Student: What chemical problem does this site pose for a nanobody?

Tutor: The target, an MbcA/ParS/Xre antitoxin family protein from Alteromonas, presents helices and loops where aromatic rings and leucines lie beside glutamates and other polar groups. A binder has to cover greasy surface without stranding those polar groups away from water. All structures and binding effects discussed here are inferred by computation, not measured.

Student: The target sequence is: MRENHNIITSDGLAIELREFFENDEQLMNEWINTPLPILEGQKPAELFGNVEGREKLMHVLGLMKNGDTA

The starting nanobody, numbered sequentially along its chain, is: QVQLQESGGGLVQAGGSLRLSCAASGTTSGIKAVGWYRQAPGKEREFVAAILAGVILRYADSVKGRFTISRDNAKNTVYLQMNSLKPEDTAVYYCAVSFSNRLDLSTIDYWGQGTQVTVSS

A model of the two together, with the target as the first chain:
């Protein structure tokens, strides 16, 4: 079952987002609905539905955790 | 340790513009919220503007449409563009950062030294 280790699931991504946003659902939902320059103007919400989109969001979240929000 | 240095304050006539800068140095990794507060003589510090989670912009109602917050990640610098300045905007402006996604007075981890903005009528 874990032979597909590189697949980012919706639940896995949601866990990471809640951790980053410290369970602030209102702020997290606002972020998900904000067009991001790094996504060429797409909203994170538009990327949740497929693996490639979720992988891209995990990459963005990694950058944010490393201080790219300063 | 994070050090914040504001610049760009000064004297300007009502209706004019100023651009404030806040340069951050030191251990800036993990900063999630950045922004500006101001304090007029005899008043409490009040929120002006913030960038939360790198992209979510917040403004006090009194400055919406006149002030714009932005940042330059390459220089670790946050800006406040202040247009259509009014005498009531006169205050010391402080840069602030937080390791949380909030820029409340209770969550701010570091403050700058402040820069004076004086708007004459």
């Amino acid at each position: 079952m874990r032979e597909n280790h590189n697949i980012i699931t919706s639940d896995g991504l949601a866990i990471e987002l809640r951790e980053f946003f410290e369970n602030d659902e209102q702020l997290m939902n606002e972020w998900i609905n904000t067009p991001l320059p790094i996504l060429e103007g797409q909203k994170p919400a538009e990327l949740f539905g497929n693996v490639e989109g979720r992988e891209k969001l995990m990459h963005v979240l990694g950058l944010m955790k490393n201080g790219d929000t300063a | 340790q994070v050090q914040l240095q504001e610049s760009g304050g000064g004297l300007v006539q009502a209706g004019g513009s100023l651009r404030l800068s806040c340069a951050a140095s030191g251990t800036t990794s993990g900063i999630k919220a950045v922004g500006w507060y101001r304090q007029a003589p005899g008043k409490e510090r009040e929120f002006v503007a913030a960038i939360l989670a790198g992209v979510i912009l917040r403004y006090a109602d009194s400055v919406k449409g006149r002030f714009t917050i932005s940042r330059d990640n390459a220089k670790n610098t946050v800006y406040l563009q202040m247009n259509s300045l009014k005498p009531e905007d006169t205050a010391v402006y402080y840069c602030a950062v937080s390791f949380s996604n909030r820029l409340d007075l209770s969550t701010i981890d570091y403050w700058g030294q402040g820069t004076q903005v004086t708007v004459s009528s």

Does the binder double mutation G30->S/N101->G raise binding?

Tutor: It doesn't; predicted binding falls sharply. Binder G30 in CDR1 only grazes target K65, N66 and G67, while N101 in CDR3 hydrogen-bonds to the backbone of target F20 and rests against L27. The variant has no reliable pose. Losing the asparagine's contacts is a plausible cause, but the two mutations aren't separated here.

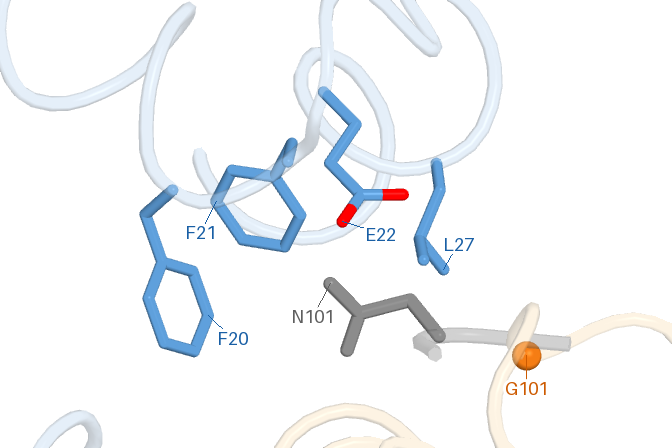
Binder N101->G, with the old residue in gray, the new one in orange, and target F20, F21, E22 and L27 in blue. In every panel, a dashed line is a polar contact in that particular model; the text goes by what most predictions agree on, which may be fewer bonds.

Student: Rank S29->L/N101->D against the running best. Which binds more strongly?

Tutor: The running best, still the starting design, by a wide predicted margin. Binder S29 in CDR1 merely brushes target N66 and G67, and the variant can't be placed with confidence. Aspartate at 101 lacks asparagine's hydrogen-bond donor and brings negative charge near target E22, which may matter, though the new leucine could contribute.

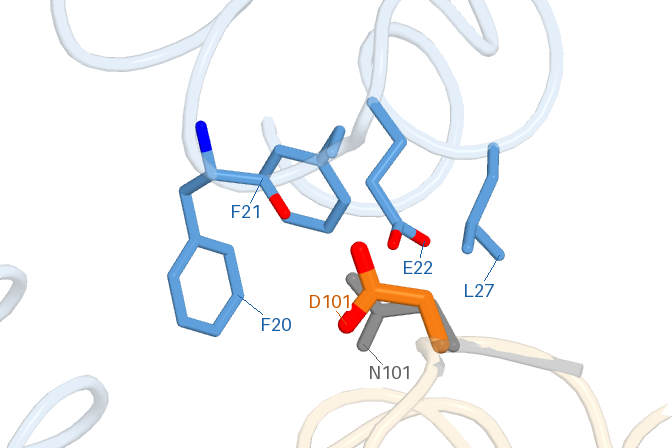
N101->D, overlaid on the earlier pose, near target F20, F21, E22 and L27.

Student: Will the target be bound less tightly after L52->E?

Tutor: Yes, far less tightly, by prediction. Binder L52 in CDR2 lies against target L27, and with glutamate no convincing complex emerges. A charge probably pays too high a price for leaving water to sit beside a leucine.

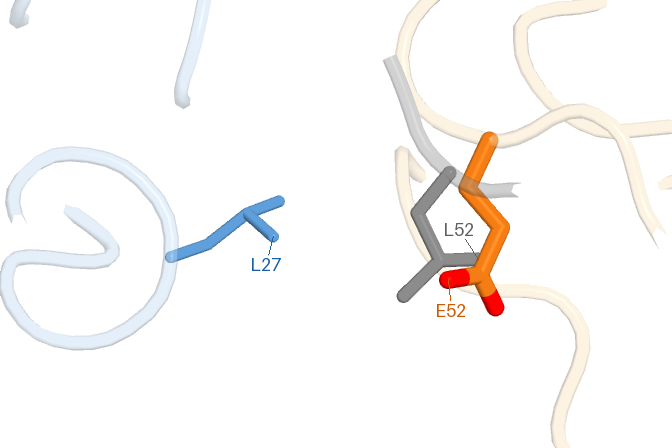
L52->E beside target L27.

Student: Assess whether S29->R damages binding.

Tutor: It doesn't; modelled binding improves. Where serine hardly reaches target N66, arginine lies against it and forms a hydrogen bond. Its length and polar tip seem to outweigh a lost contact between binder framework R71 and target T69. This variant becomes the running best.

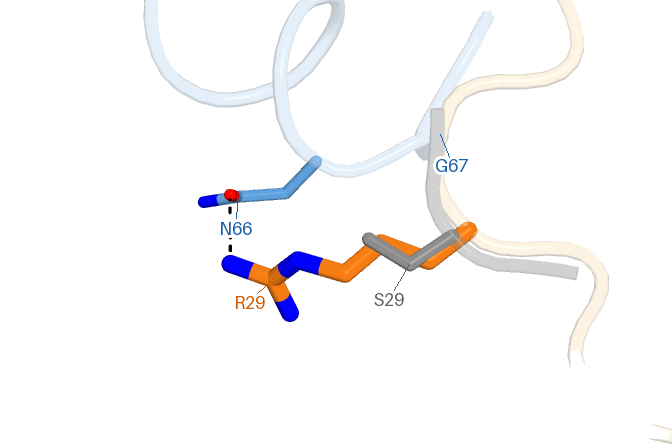
S29->R with target N66 and G67.

Student: Is G30->N expected to keep, gain or lose binding?

Tutor: It is likely to lose binding. The asparagine only skims target K65, and neighboring binder R29 loses both its hydrogen bond and its packing with target N66. Glycine may allow a loop shape that positions the arginine, and it stays.

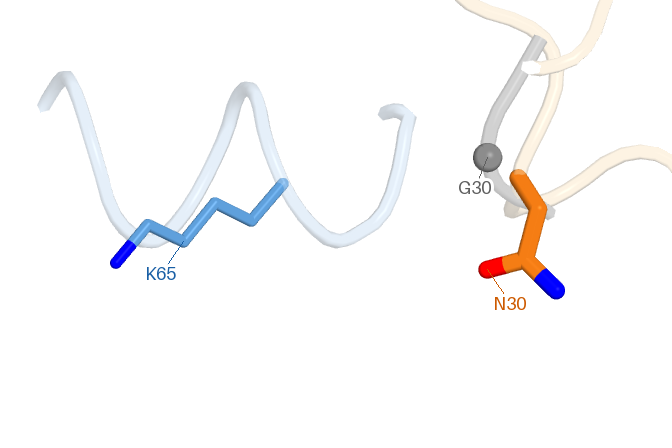
G30->N near target K65.

Student: Rate K32->Q/I56->F as positive, negative or null for affinity.

Tutor: Strongly negative, the prediction says. Binder K32 in CDR1 touches target F20 and hydrogen-bonds to its backbone, while I56 in CDR2 fits against target L27, E30 and T34. The variant gives no trustworthy pose. Glutamine lacks lysine's reach and charge, and phenylalanine may be too bulky; either could be responsible.

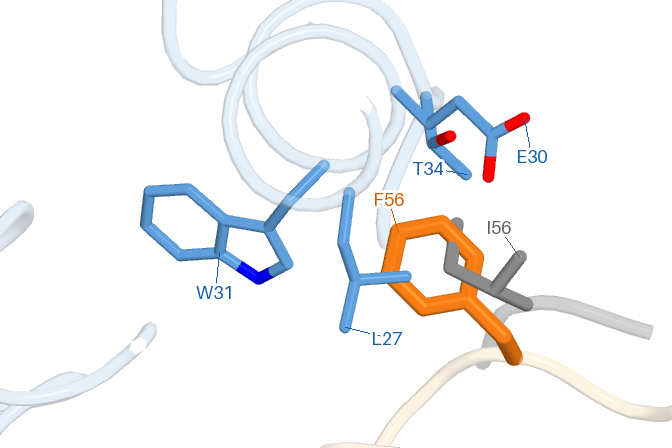
I56->F among target L27, E30, W31 and T34.

Student: Say whether V55->I raises binding.

Tutor: It doesn't; computed binding is about flat. Either side chain at this CDR2 position meets target T34 and L36, so the extra carbon apparently adds little. The running best keeps valine.

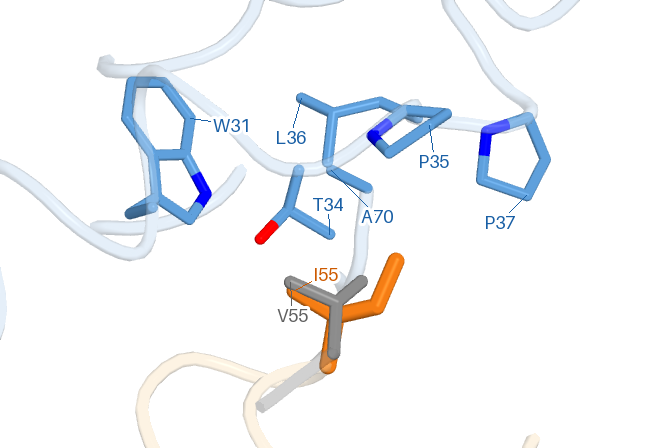
V55->I with target T34, L36 and surrounding residues.

Student: Which binds more strongly, L52->I/L57->T or the running best?

Tutor: The variant is predicted to be stronger, and both mutations carry forward. Binder I52 keeps the hydrophobic contact with target L27, and position 57, also in CDR2, has no lasting target contact before or after. Binder N101 gains a contact with target F21, but the contacts don't reveal which mutation helps.

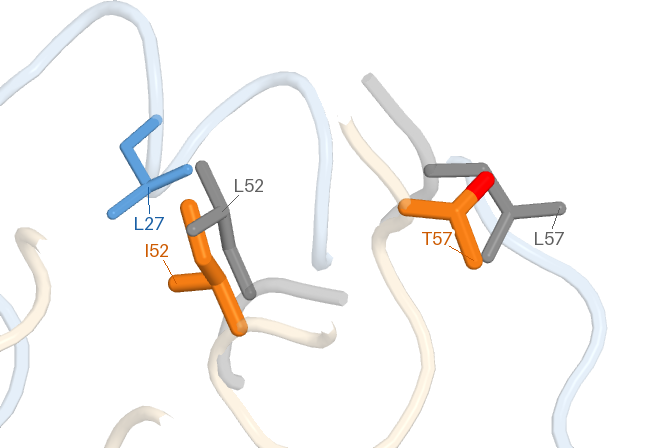
L52->I/L57->T with target L27.

Student: Does the hold on the target loosen after I52->Y/R58->L?

Tutor: Yes, it is expected to loosen greatly. Binder R58 in CDR2 forms a salt bridge with target E30, which leucine cannot do, and tyrosine may crowd target L27 where isoleucine fits. Without a dependable pose, both explanations remain guesses.

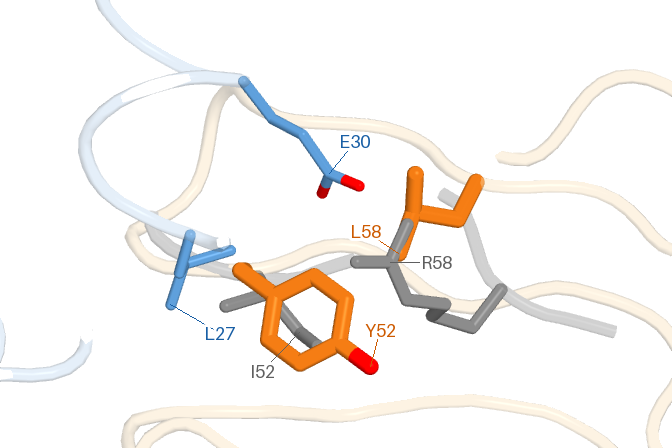
I52->Y/R58->L with target L27 and E30.

Student: Does I52->L/S100->I damage binding?

Tutor: No, predicted binding improves, making this the running best. The restored leucine still meets target L27. In CDR3, S100 scarcely reaches target E22, whereas I100 rests against it, perhaps along the glutamate's nonpolar stem. Binder K32 also gains a salt bridge to that glutamate. Binder I56 trades target W31 for T34, which binder V55 releases. Better engagement of E22 is a reasonable explanation, though neither mutation is tested alone.

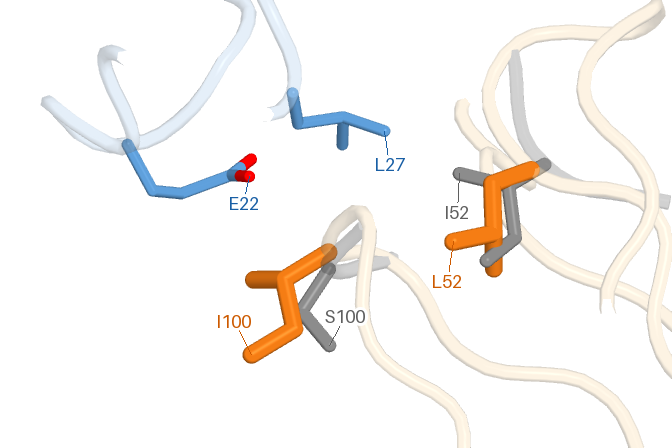
I52->L/S100->I with target E22 and L27.

Student: Should K32->S/R58->F keep, gain or lose binding?

Tutor: It is expected to lose a great deal. Serine and phenylalanine cannot replace the salt bridges from binder K32 to target E22 and from binder R58 to target E30. No credible pose results, plausibly because both acidic residues lose their partners at once.

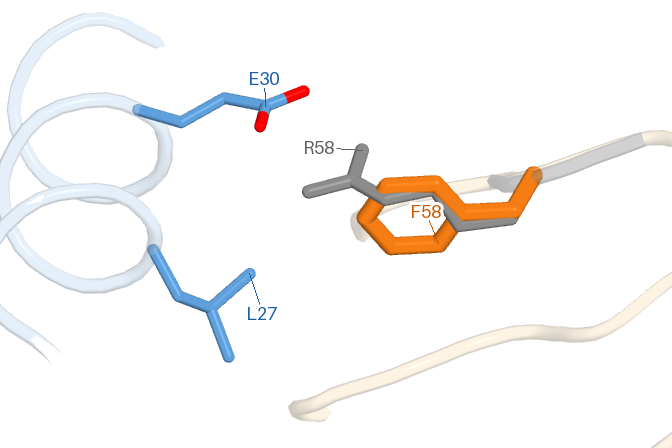
R58->F, overlaid on the earlier pose, near target L27 and E30.

Student: Is N101->G alone positive, negative or null for affinity?

Tutor: Negative, with a large computed loss. In the running best, N101 hydrogen-bonds to the backbone of target F20, bonds through its own backbone to target E22, and touches target L27. Glycine retains only a faint brush with L27. Binder I56 and I100 also lose contacts, and new ones, including a salt bridge from binder R102 to target D24, don't compensate. This isolates the asparagine and suggests that it helps seat the wider interface.

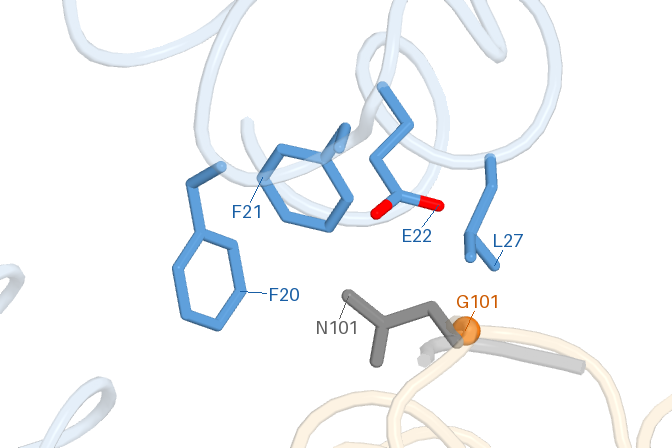
N101->G with target F20, F21, E22 and L27.

Student: Does A53->D/R58->N raise binding?

Tutor: No, it lowers predicted binding steeply. Binder A53 in CDR2 sits against target F21, an unwelcoming place for a charge, and asparagine at 58 cannot form the salt bridge to target E30. The variant's placement is uncertain, so either change or both may be at fault.

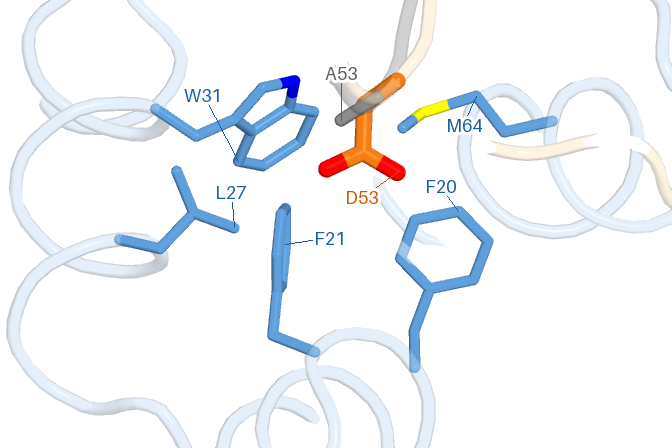
A53->D, overlaid on the earlier pose, among target F20, F21, L27, W31 and M64.

Student: How does R29->S/I56->L rank against the running best?

Tutor: They look equivalent in predicted binding, so the running best stands. Binder S29 touches target N66 without arginine's hydrogen bond. Binder L56 keeps target L27, E30 and T34 and adds W31, while binder L52 slips off L27. Gains and losses may cancel, or R29 may matter less in this setting.

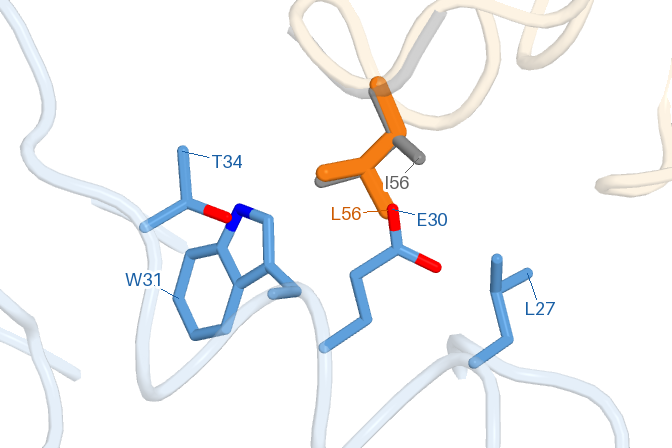
I56->L among target L27, E30, W31 and T34.

Student: Will binding be less tight after K32->Y/N101->L?

Tutor: Yes, much less tight, as modelled. Binder Y32 gives up target F20 and E22 for M64, K65 and T69, hydrogen-bonding to the backbone of M64 and K65. Binder L101 lies against target F20 and F21 but loses asparagine's hydrogen bonds. Binder A53 and I100 also part from target F21 and E22, respectively. The new contacts seem a poor substitute for the polar network around F20 and E22.

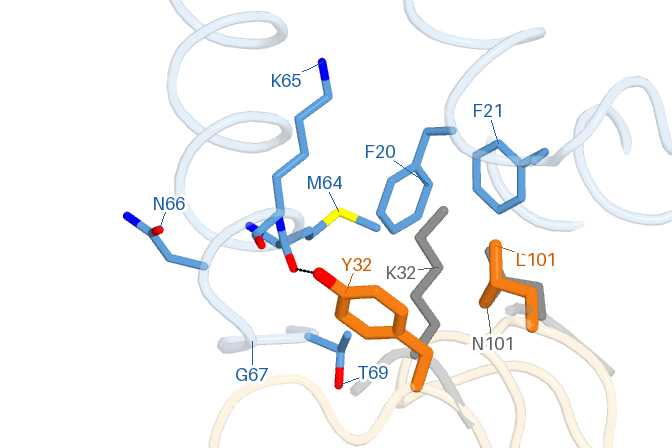
K32->Y/N101->L with target residues including F20, F21, M64, K65 and T69.

Student: Assess whether R29->Y/R58->L harms binding.

Tutor: It does; predicted binding suffers badly. The binder loses the arginines that pair with target N66 and E30, and no pose is well supported. Every variant replacing R58 fares this poorly, which points toward its salt bridge, but each also carries a second mutation.

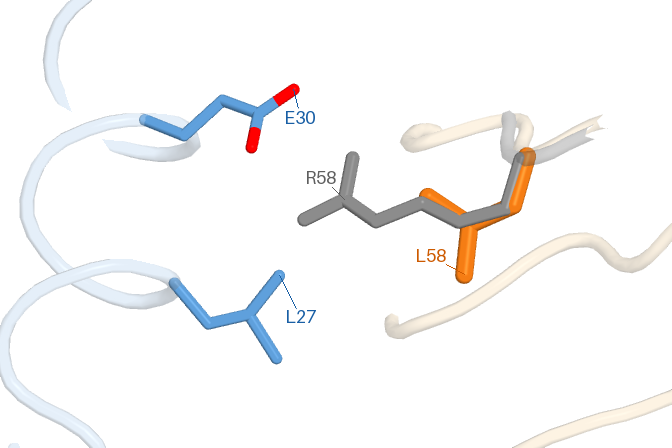
R58->L, overlaid on the earlier pose, near target L27 and E30.

Student: Which design is best overall?

Tutor: The one carrying S29->R/L57->T/S100->I, with leucine back at 52. It is predicted to bind far better than the start, with a confidently modelled interface. Its sequence is: QVQLQESGGGLVQAGGSLRLSCAASGTTRGIKAVGWYRQAPGKEREFVAAILAGVITRYADSVKGRFTISRDNAKNTVYLQMNSLKPEDTAVYYCAVSFINRLDLSTIDYWGQGTQVTVSS

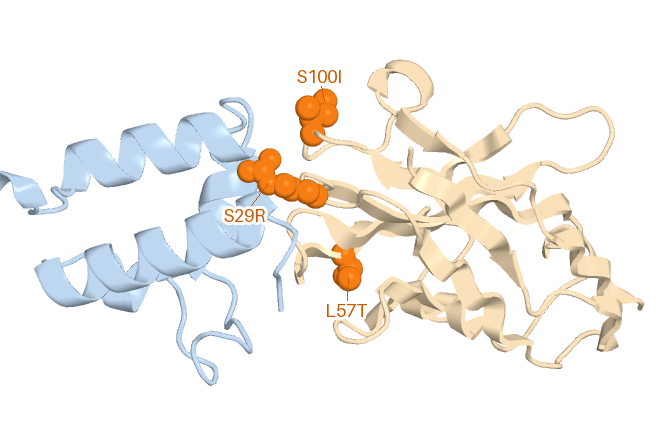
The final complex, with the target in pale blue, the binder in pale orange, and side chains that differ from the start as orange spheres.

Student: What does this target want from a binder?

Tutor: The predictions favor polar anchors around a modest hydrophobic patch. Binder N101 has the clearest support among the anchors, joining K32 in hydrogen-bonding to the backbone of target F20. Positive side chains at binder 32 and 58 pair with target E22 and E30, though their importance is inferred from double mutations.

For the patch, they favor aliphatic binder residues: leucine or isoleucine at 52 and 56 near target L27, alanine at 53 against target F21, and valine or isoleucine at 55 against target L36. Binder R29 beside a flexible G30 appears helpful, and T57 and I100 each belong to an improved variant.

They disfavor a negative charge at binder 52 and the loss of N101. More tentatively, they argue against aspartate at 53, aromatic rings at 52 or 56, and neutral replacements for K32 or R58.